Side-chain replacements in a minibinder against ribosomal protein bL9

The target was large ribosomal subunit protein bL9 from Acidobacteriota, possibly a single domain of it, with the sequence: MKVILNEHVPNLGDRGQVLEVKPGYARNYLIPKGLAYEATPANLARFQAEQKRWELRQEKEKTTASELAARLAGVELTFKRRAGEEDTLYGSVTASDIAEALEAKGFAVDRRKVVLPQHIKRLGTYTVELHLHRDVTVPLVVHVEPLESQS

The starting design was a 92-residue minibinder: SLEELLREVLNKNFEDMSAEEFYREMREVLERLYKYANESQKVYIRYLEKQLKQFLKEFEGQEISEKYRFFIRIIVMLVVAMAEKIIERENQ

Predicted complex (target, then binder):
Amino acid sequence: MKVILNEHVPNLGDRGQVLEVKPGYARNYLIPKGLAYEATPANLARFQAEQKRWELRQEKEKTTASELAARLAGVELTFKRRAGEEDTLYGSVTASDIAEALEAKGFAVDRRKVVLPQHIKRLGTYTVELHLHRDVTVPLVVHVEPLESQS
Amino acid sequence: SLEELLREVLNKNFEDMSAEEFYREMREVLERLYKYANESQKVYIRYLEKQLKQFLKEFEGQEISEKYRFFIRIIVMLVVAMAEKIIERENQ
């Protein structure tokens, strides 16, 4: 019985391979577990169409991320914060604050794409990475400046 | 001039260069941009220089792949965008 592997199967093969296997192995294990399809002409066509759609979606995601990266090139953010001794903020600047500020400038960037391992807790100028896609990273310059006195 | 530099960058086929050649070419572009950059733009350019070094380390001595070409396109796109921002500032 010929099957199309839907994913990697140890000691058998990789996704997309067409292999001859024993009918019992296919019917009782591979197919019910979703690891393979019977290699009929209809299933081959369907697998190829699904693969093409997945590839087109991956390419579109990369293209979208690239276009966003180009728009973000040279963009800067400024946060005005109260600070005490040694330029230490009474609060912080978070990934959510950065995402909100980007949205206010017309950029749809999810906070999960902002690489900020620790909140910004001091005045200064920072370079923060935006991981827009697995293969697309753009720097963002973030200024944290003192608020003018309110006294 | 910055406009001549931008034209030179836009007319080159960077995707067929070796990693070592791309590094040398793009580093020269960044050095020329740095001369015109303000302080915030200099921070950005220094980051791009670091990315360019990381690219060289990752791809030197390797065959040109689609992953390689994609990273070149991203780096070139960021450099072109920065050049355009510097030119806009100079013209204000």

All structures and binding outcomes described here were predicted by computation, and none was measured.

The first candidate changed binder tyrosine 47 to tryptophan, leucine 78 to alanine and alanine 81 to asparagine, and predicted affinity increased greatly. In helix 3, Tyr47 had rested against target Thr127, Glu129 and Pro139, hydrogen-bonding to Glu129. Trp47 lay against target Ala69, Val138 and Pro139 and hydrogen-bonded to the Thr137 backbone, a plausible fit for a broad ring with an NH donor. In helix 4, position 78 moved from target Ala69 to Ala70, while position 81 remained marginal. The whole binder shifted, and its Tyr44 gained a hydrogen bond to the target Val141 backbone as its Ser40 lost one to target Glu76. No replacement could be credited alone, and all three entered the working design.

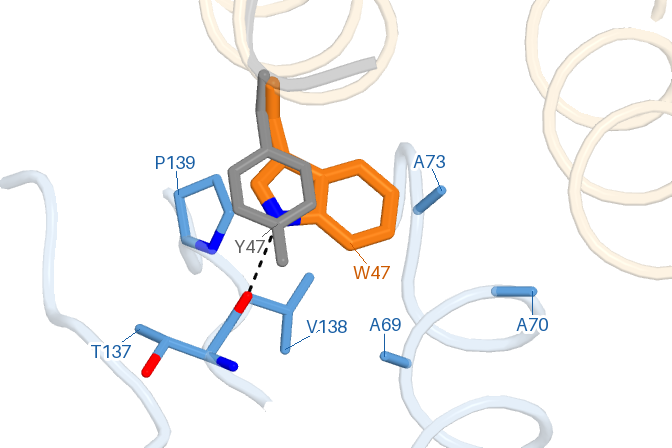
Tyrosine 47 (gray) to tryptophan (orange) near target Ala69, Thr137, Val138 and Pro139 (blue), with the old binder laid onto the new pose. Here and below, any dashes link polar atoms that lie close in one sampled model; a bond that most other predictions lack is treated as absent in the text.

Changing tyrosine 44 to glutamine, isoleucine 74 to valine and lysine 85 to glutamate was computed to be highly unfavorable. Tyr44, in helix 3, had contacted target Ala73, Gly74, Pro139 and Val141 and hydrogen-bonded to the Val75 and Val141 backbones. Binder Ile74 and Lys85 had met target Glu67 and Gly74, respectively. The candidate could not be placed reliably, perhaps because it lacked the aromatic ring, and was discarded.

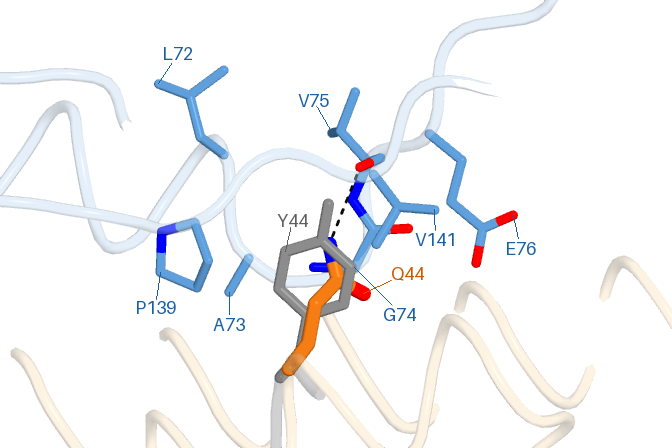
Tyrosine 44 to glutamine, with target Ala73, Val75, Pro139 and Val141.

With tyrosine 44 to lysine alone, the modelled interaction got weaker. Lys44 still lay along target Ala73, Pro139 and Val141 and hydrogen-bonded to the Leu72, Ala73 and Val75 backbones. However, the bond to Val141 disappeared, and binder Val43 lost contact with target Pro139 and Val141. A flexible chain apparently bridged the target's loop and strand less well than tyrosine, which was retained.

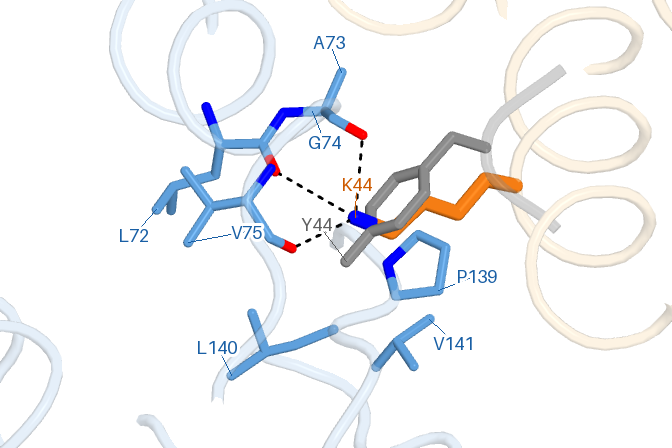
Tyrosine 44 to lysine, with target Leu72, Ala73, Val75 and Val141.

The next candidate combined tryptophan 47 to leucine, phenylalanine 71 to glutamine and alanine 78 to lysine, with a strongly negative predicted effect. No dependable binding arrangement emerged, and the working design stood. Leucine lacks tryptophan's broad face and hydrogen-bond donor, while lysine may have crowded target Ala70, where Ala78 had fitted. Binder Phe71 had only grazed target Ser66, making its loss a less likely cause.

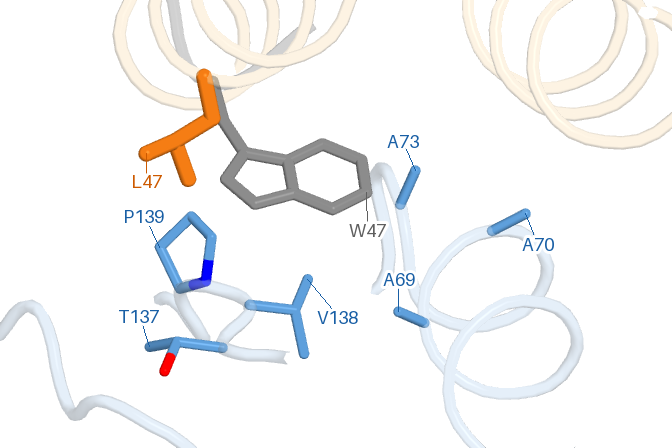
Tryptophan 47 to leucine near target Ala69, Val138 and Pro139, with the candidate laid onto the earlier design's pose.

Replacement of methionine 77 by glutamate left predicted affinity about the same. Met77, in helix 4, had brushed target Glu67, Ala70 and Arg71, whereas Glu77 settled against Ala70. The position seemed exposed enough to tolerate a charge, but methionine was kept.

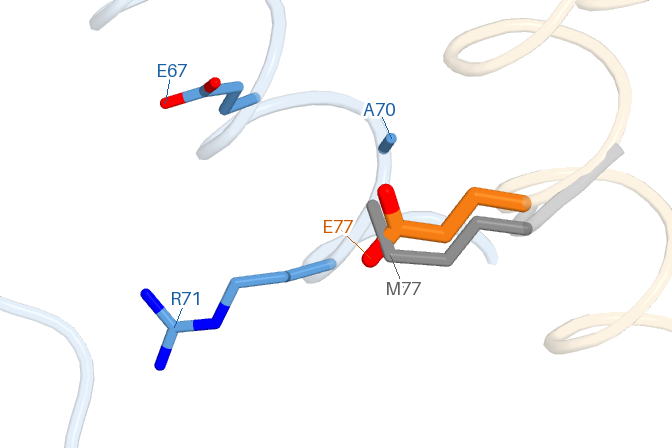
Methionine 77 to glutamate, with target Glu67, Ala70 and Arg71.

Lysine 35 to arginine was computed to be neutral and was not adopted. This helix 2 position kept its positive charge and made no lasting contact with the target in either form.

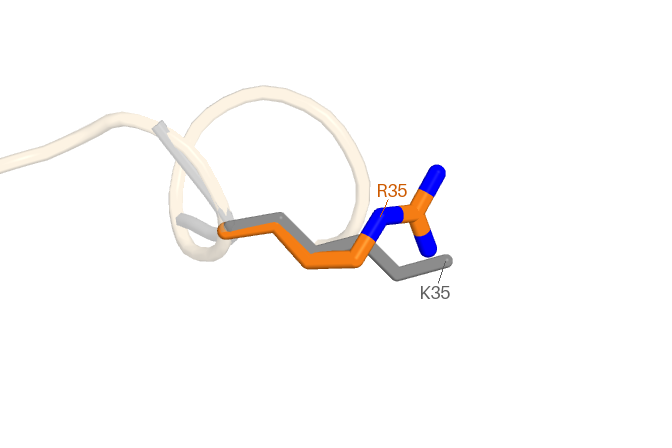
Lysine 35 to arginine, with no target residue close enough to be drawn.

Together, glutamate 39 to proline, isoleucine 64 to methionine and methionine 77 to valine were expected to hurt binding. Position 39 in helix 3 and position 64 in a loop had no steady target contact before or after, and Val77 kept only a faint touch on target Ala70. The contacts explained little, although proline and valine can both destabilize helices. None was carried forward.

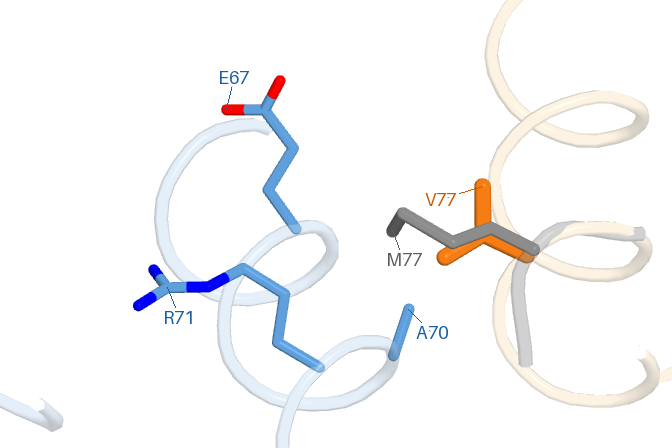
Methionine 77 to valine, with target Glu67, Ala70 and Arg71.

When valine 43 to tyrosine, tyrosine 44 to tryptophan and phenylalanine 70 to proline were combined, predicted affinity decreased sharply. Binder Val43 and Tyr44 had shared the surface of target Pro139 and Val141, and binder Phe70 had leaned on target Thr63. Larger rings may have overfilled the shared site, or proline may have distorted helix 4. The candidate had no trustworthy placement and was set aside.

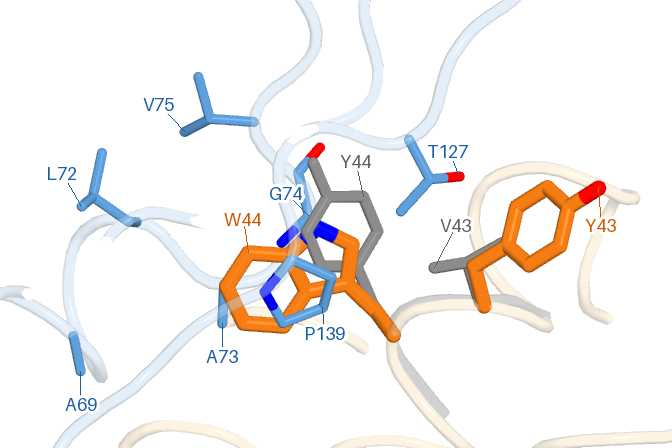
Tyrosine 44 to tryptophan and valine 43 to tyrosine, with target Ala73, Val75, Thr127 and Pro139.

Glutamate 49 to glutamine, isoleucine 64 to methionine and lysine 85 to proline had no appreciable predicted effect and were not kept. Binder positions 49 and 64 stayed out of steady contact. Pro85 gave up the lysine's contact with target Gly74, suggesting that this part of helix 4 contributed little.

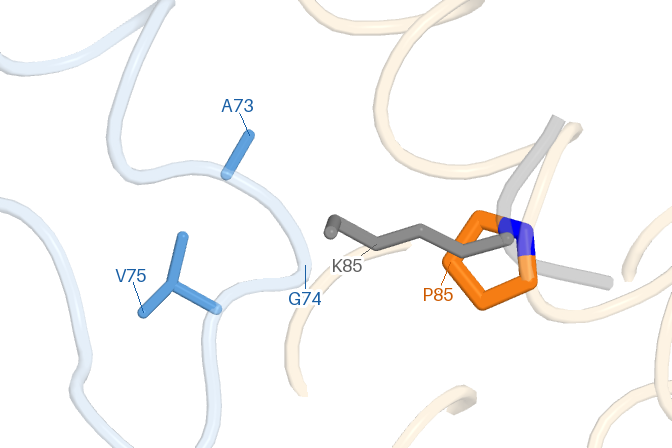
Lysine 85 to proline, with target Ala73, Gly74 and Val75.

A candidate carrying glutamate 25 to phenylalanine, phenylalanine 71 to aspartate and isoleucine 74 to valine left the modelled interaction essentially as strong as before. Position 25, in helix 2, did not engage the target, and Asp71 lost a glancing contact with target Ser66. Val74 exchanged packing against target Glu67 for light touches on Ser66 and Ala70. The working design was unchanged, but this tolerance suggested that Val74 had not driven the earlier loss alongside Gln44.

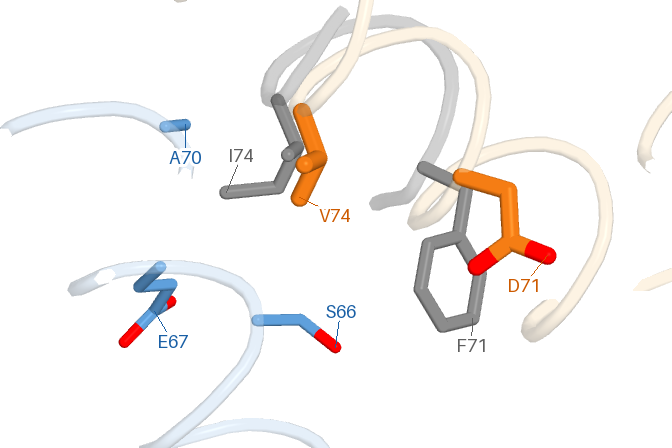
Isoleucine 74 to valine and phenylalanine 71 to aspartate, with target Ser66, Glu67 and Ala70.

For phenylalanine 71 to methionine, the predicted effect was negligible. The ring's slight contact with target Ser66 vanished, again implying that binder position 71 was peripheral. Phenylalanine stayed.

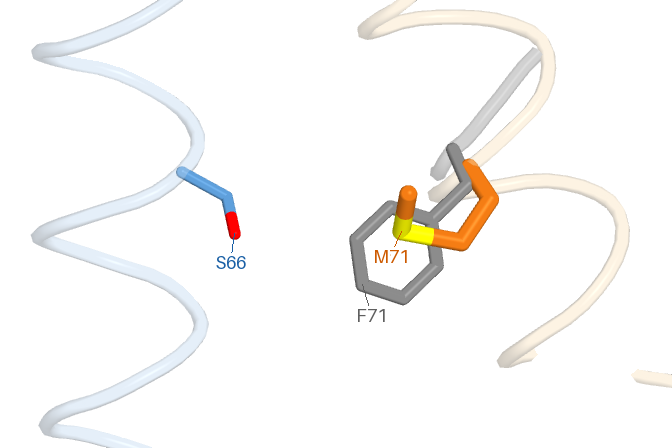
Phenylalanine 71 to methionine, with target Ser66.

Asparagine 81 to glutamine was computed to be favorable. Asn81 had scarcely reached target Ala70, Arg71 and Ala73, whereas Gln81 hydrogen-bonded to their backbones. The extra methylene probably brought the amide within reach of carbonyl groups left exposed where the target helix ends. This candidate became the working design.

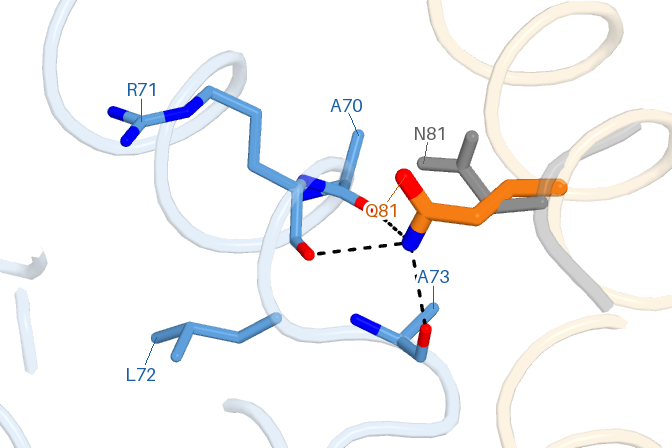
Asparagine 81 to glutamine, with target Ala70, Arg71 and Ala73.

After the replacements tyrosine 44 to glycine, phenylalanine 71 to leucine and isoleucine 74 to phenylalanine, the modelled interaction got much weaker. The binder could no longer be positioned with confidence. Glycine removed the side chain spanning target Ala73 and Val141 and may have loosened helix 3. Phenylalanine could also have been too bulky where Ile74 had met target Ser66. The candidate was dropped.

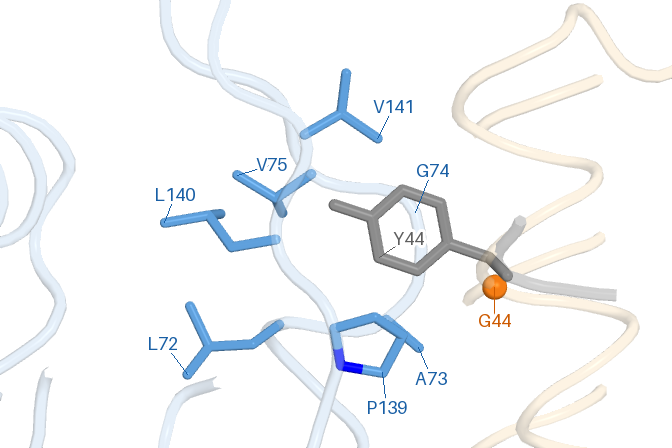
Tyrosine 44 to glycine, with target Ala73, Val75, Pro139 and Val141.

With glutamine 54 to lysine, isoleucine 74 to valine and methionine 82 to isoleucine, predicted affinity held roughly level. Lys54, in helix 3, came just within reach of target Asp135. In helix 4, Val74 only skimmed target Ser66, Glu67 and Ala70, while Ile82 sat against target Ala73, which methionine had merely brushed. Small gains and losses may have cancelled, and the working design stayed as it was.

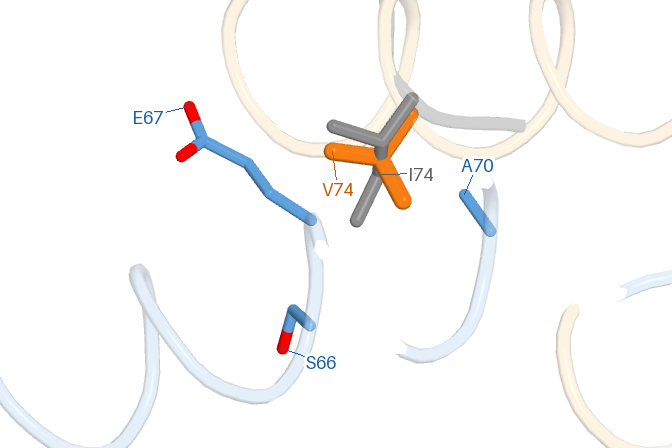
Isoleucine 74 to valine, with target Ser66, Glu67 and Ala70.

Leucine 48 to alanine, glutamine 81 to asparagine and methionine 82 to isoleucine together had a positive predicted effect. Ile82 again firmed up the contact with target Ala73, and binder Trp47 now reached that residue too. Asn81 kept the hydrogen bond to the target Ala70 backbone but lost those to Arg71 and Ala73, and position 48, in helix 3, had no steady target contact in either form. Closer packing around Ala73 may have outweighed the lost bonds. The cause remained unresolved, since Ile82 had appeared in a neutral candidate and glutamine had earlier been preferred at 81. All three replacements joined the working design.

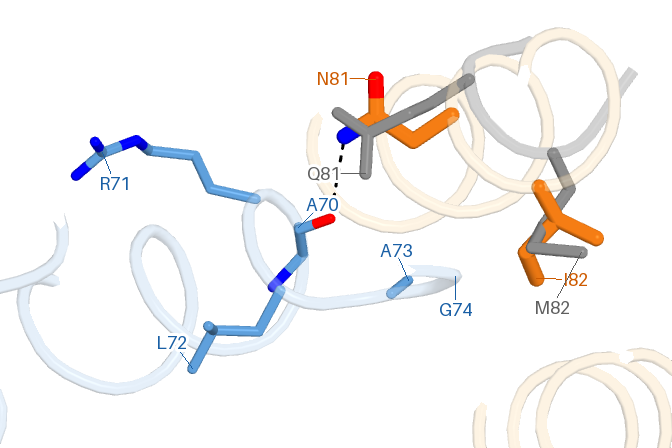
Glutamine 81 to asparagine and methionine 82 to isoleucine, with target Ala70, Arg71, Ala73 and Gly74.

The combination of phenylalanine 70 to tyrosine, methionine 77 to isoleucine and lysine 85 to leucine was computed to be unfavorable and was not retained. Phe70 had covered target Thr63, Ser66 and Glu67, whereas Tyr70 lost Ser66 but hydrogen-bonded to Glu67 and the Thr63 backbone. Ile77 remained against target Ala70, and Leu85 reached target Glu76 as well as Gly74. These added contacts did not explain the decline. As with valine earlier, a beta-branched residue at 77 may have suited the helix poorly.

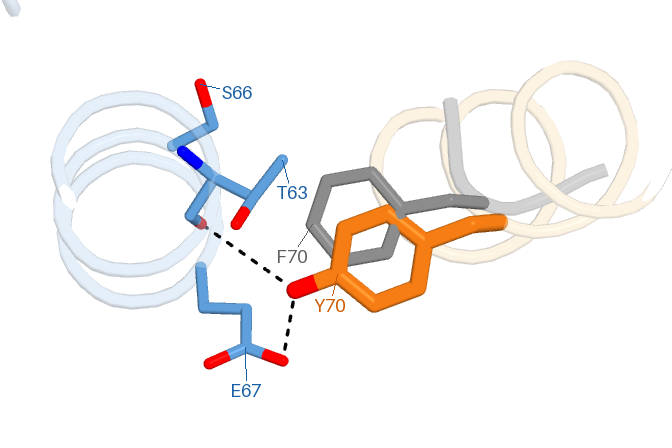
Phenylalanine 70 to tyrosine, with target Thr63, Ser66 and Glu67.

Tyrosine 44 to lysine was then tried in the updated working design, and predicted affinity decreased. Lys44 hydrogen-bonded to the target Ala73 and Val75 backbones, but lacked tyrosine's contacts with Gly74 and Pro139 and its bond to Val141. Binder Val43 again lost contact with target Val141, supporting the inference that the ring helped seat helix 3 on the target strand. Tyrosine was kept.

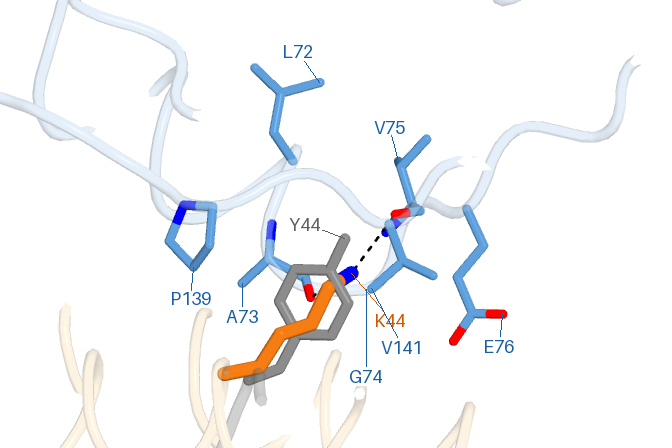
Tyrosine 44 to lysine, with target Ala73, Gly74, Val75, Pro139 and Val141.

Phenylalanine 70 to glutamine was expected neither to help nor to hurt. The ring's spread across target Thr63, Ser66 and Glu67 gave way to packing and hydrogen bonding with Thr63 alone. The exchange appeared roughly even on this polar surface and was not adopted.

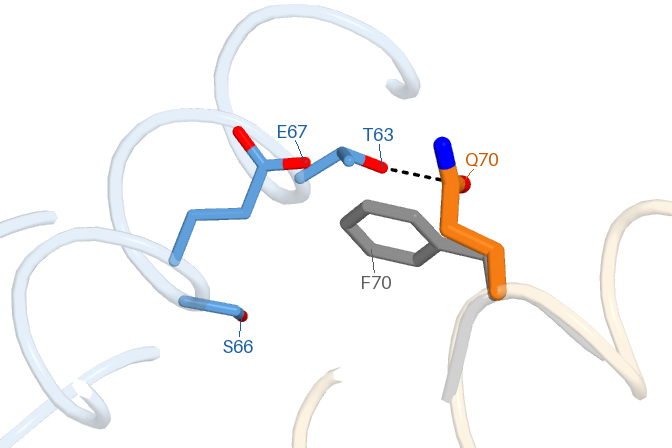
Phenylalanine 70 to glutamine, with target Thr63, Ser66 and Glu67.

The best design overall differed from the start by Trp47, Ala48, Ala78, Asn81 and Ile82, and had a confidently modelled interface and much higher predicted affinity. Its sequence was: SLEELLREVLNKNFEDMSAEEFYREMREVLERLYKYANESQKVYIRWAEKQLKQFLKEFEGQEISEKYRFFIRIIVMAVVNIAEKIIERENQ

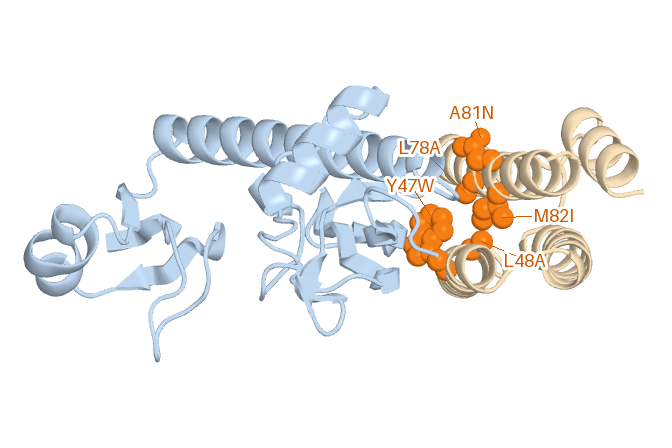
The whole final complex, with the target pale blue, the binder pale orange and the side chains that differ from the start as orange spheres.

The predictions favored a binder anchored by aromatic residues on helix 3. Tyr44 linked the target's Ala73–Val75 loop to Pro139 and Val141, supported by binder Ser40 and Val43, while Trp47 covered target Ala69, Ala73, Val138 and Pro139. Both combined nonpolar packing with hydrogen bonds to the target backbone, although only position 44 was tested alone. On helix 4, the favored design placed a small Ala78 against target Ala70, a hydrophobic Ile82 against target Ala73 and an amide at 81 near the end of the target helix. Glutamine was preferred there in a direct comparison, but asparagine served in the best combination.

Binder positions 70, 71, 74, 77 and 85 each tolerated some change, and extra contacts there did not ensure higher predicted affinity. The predictions argued against replacing Tyr44 and, less certainly because the replacements came in groups, against shrinking Trp47, enlarging Val43, or introducing lysine at 78, a beta-branched residue at 77 or proline at 39 or 70.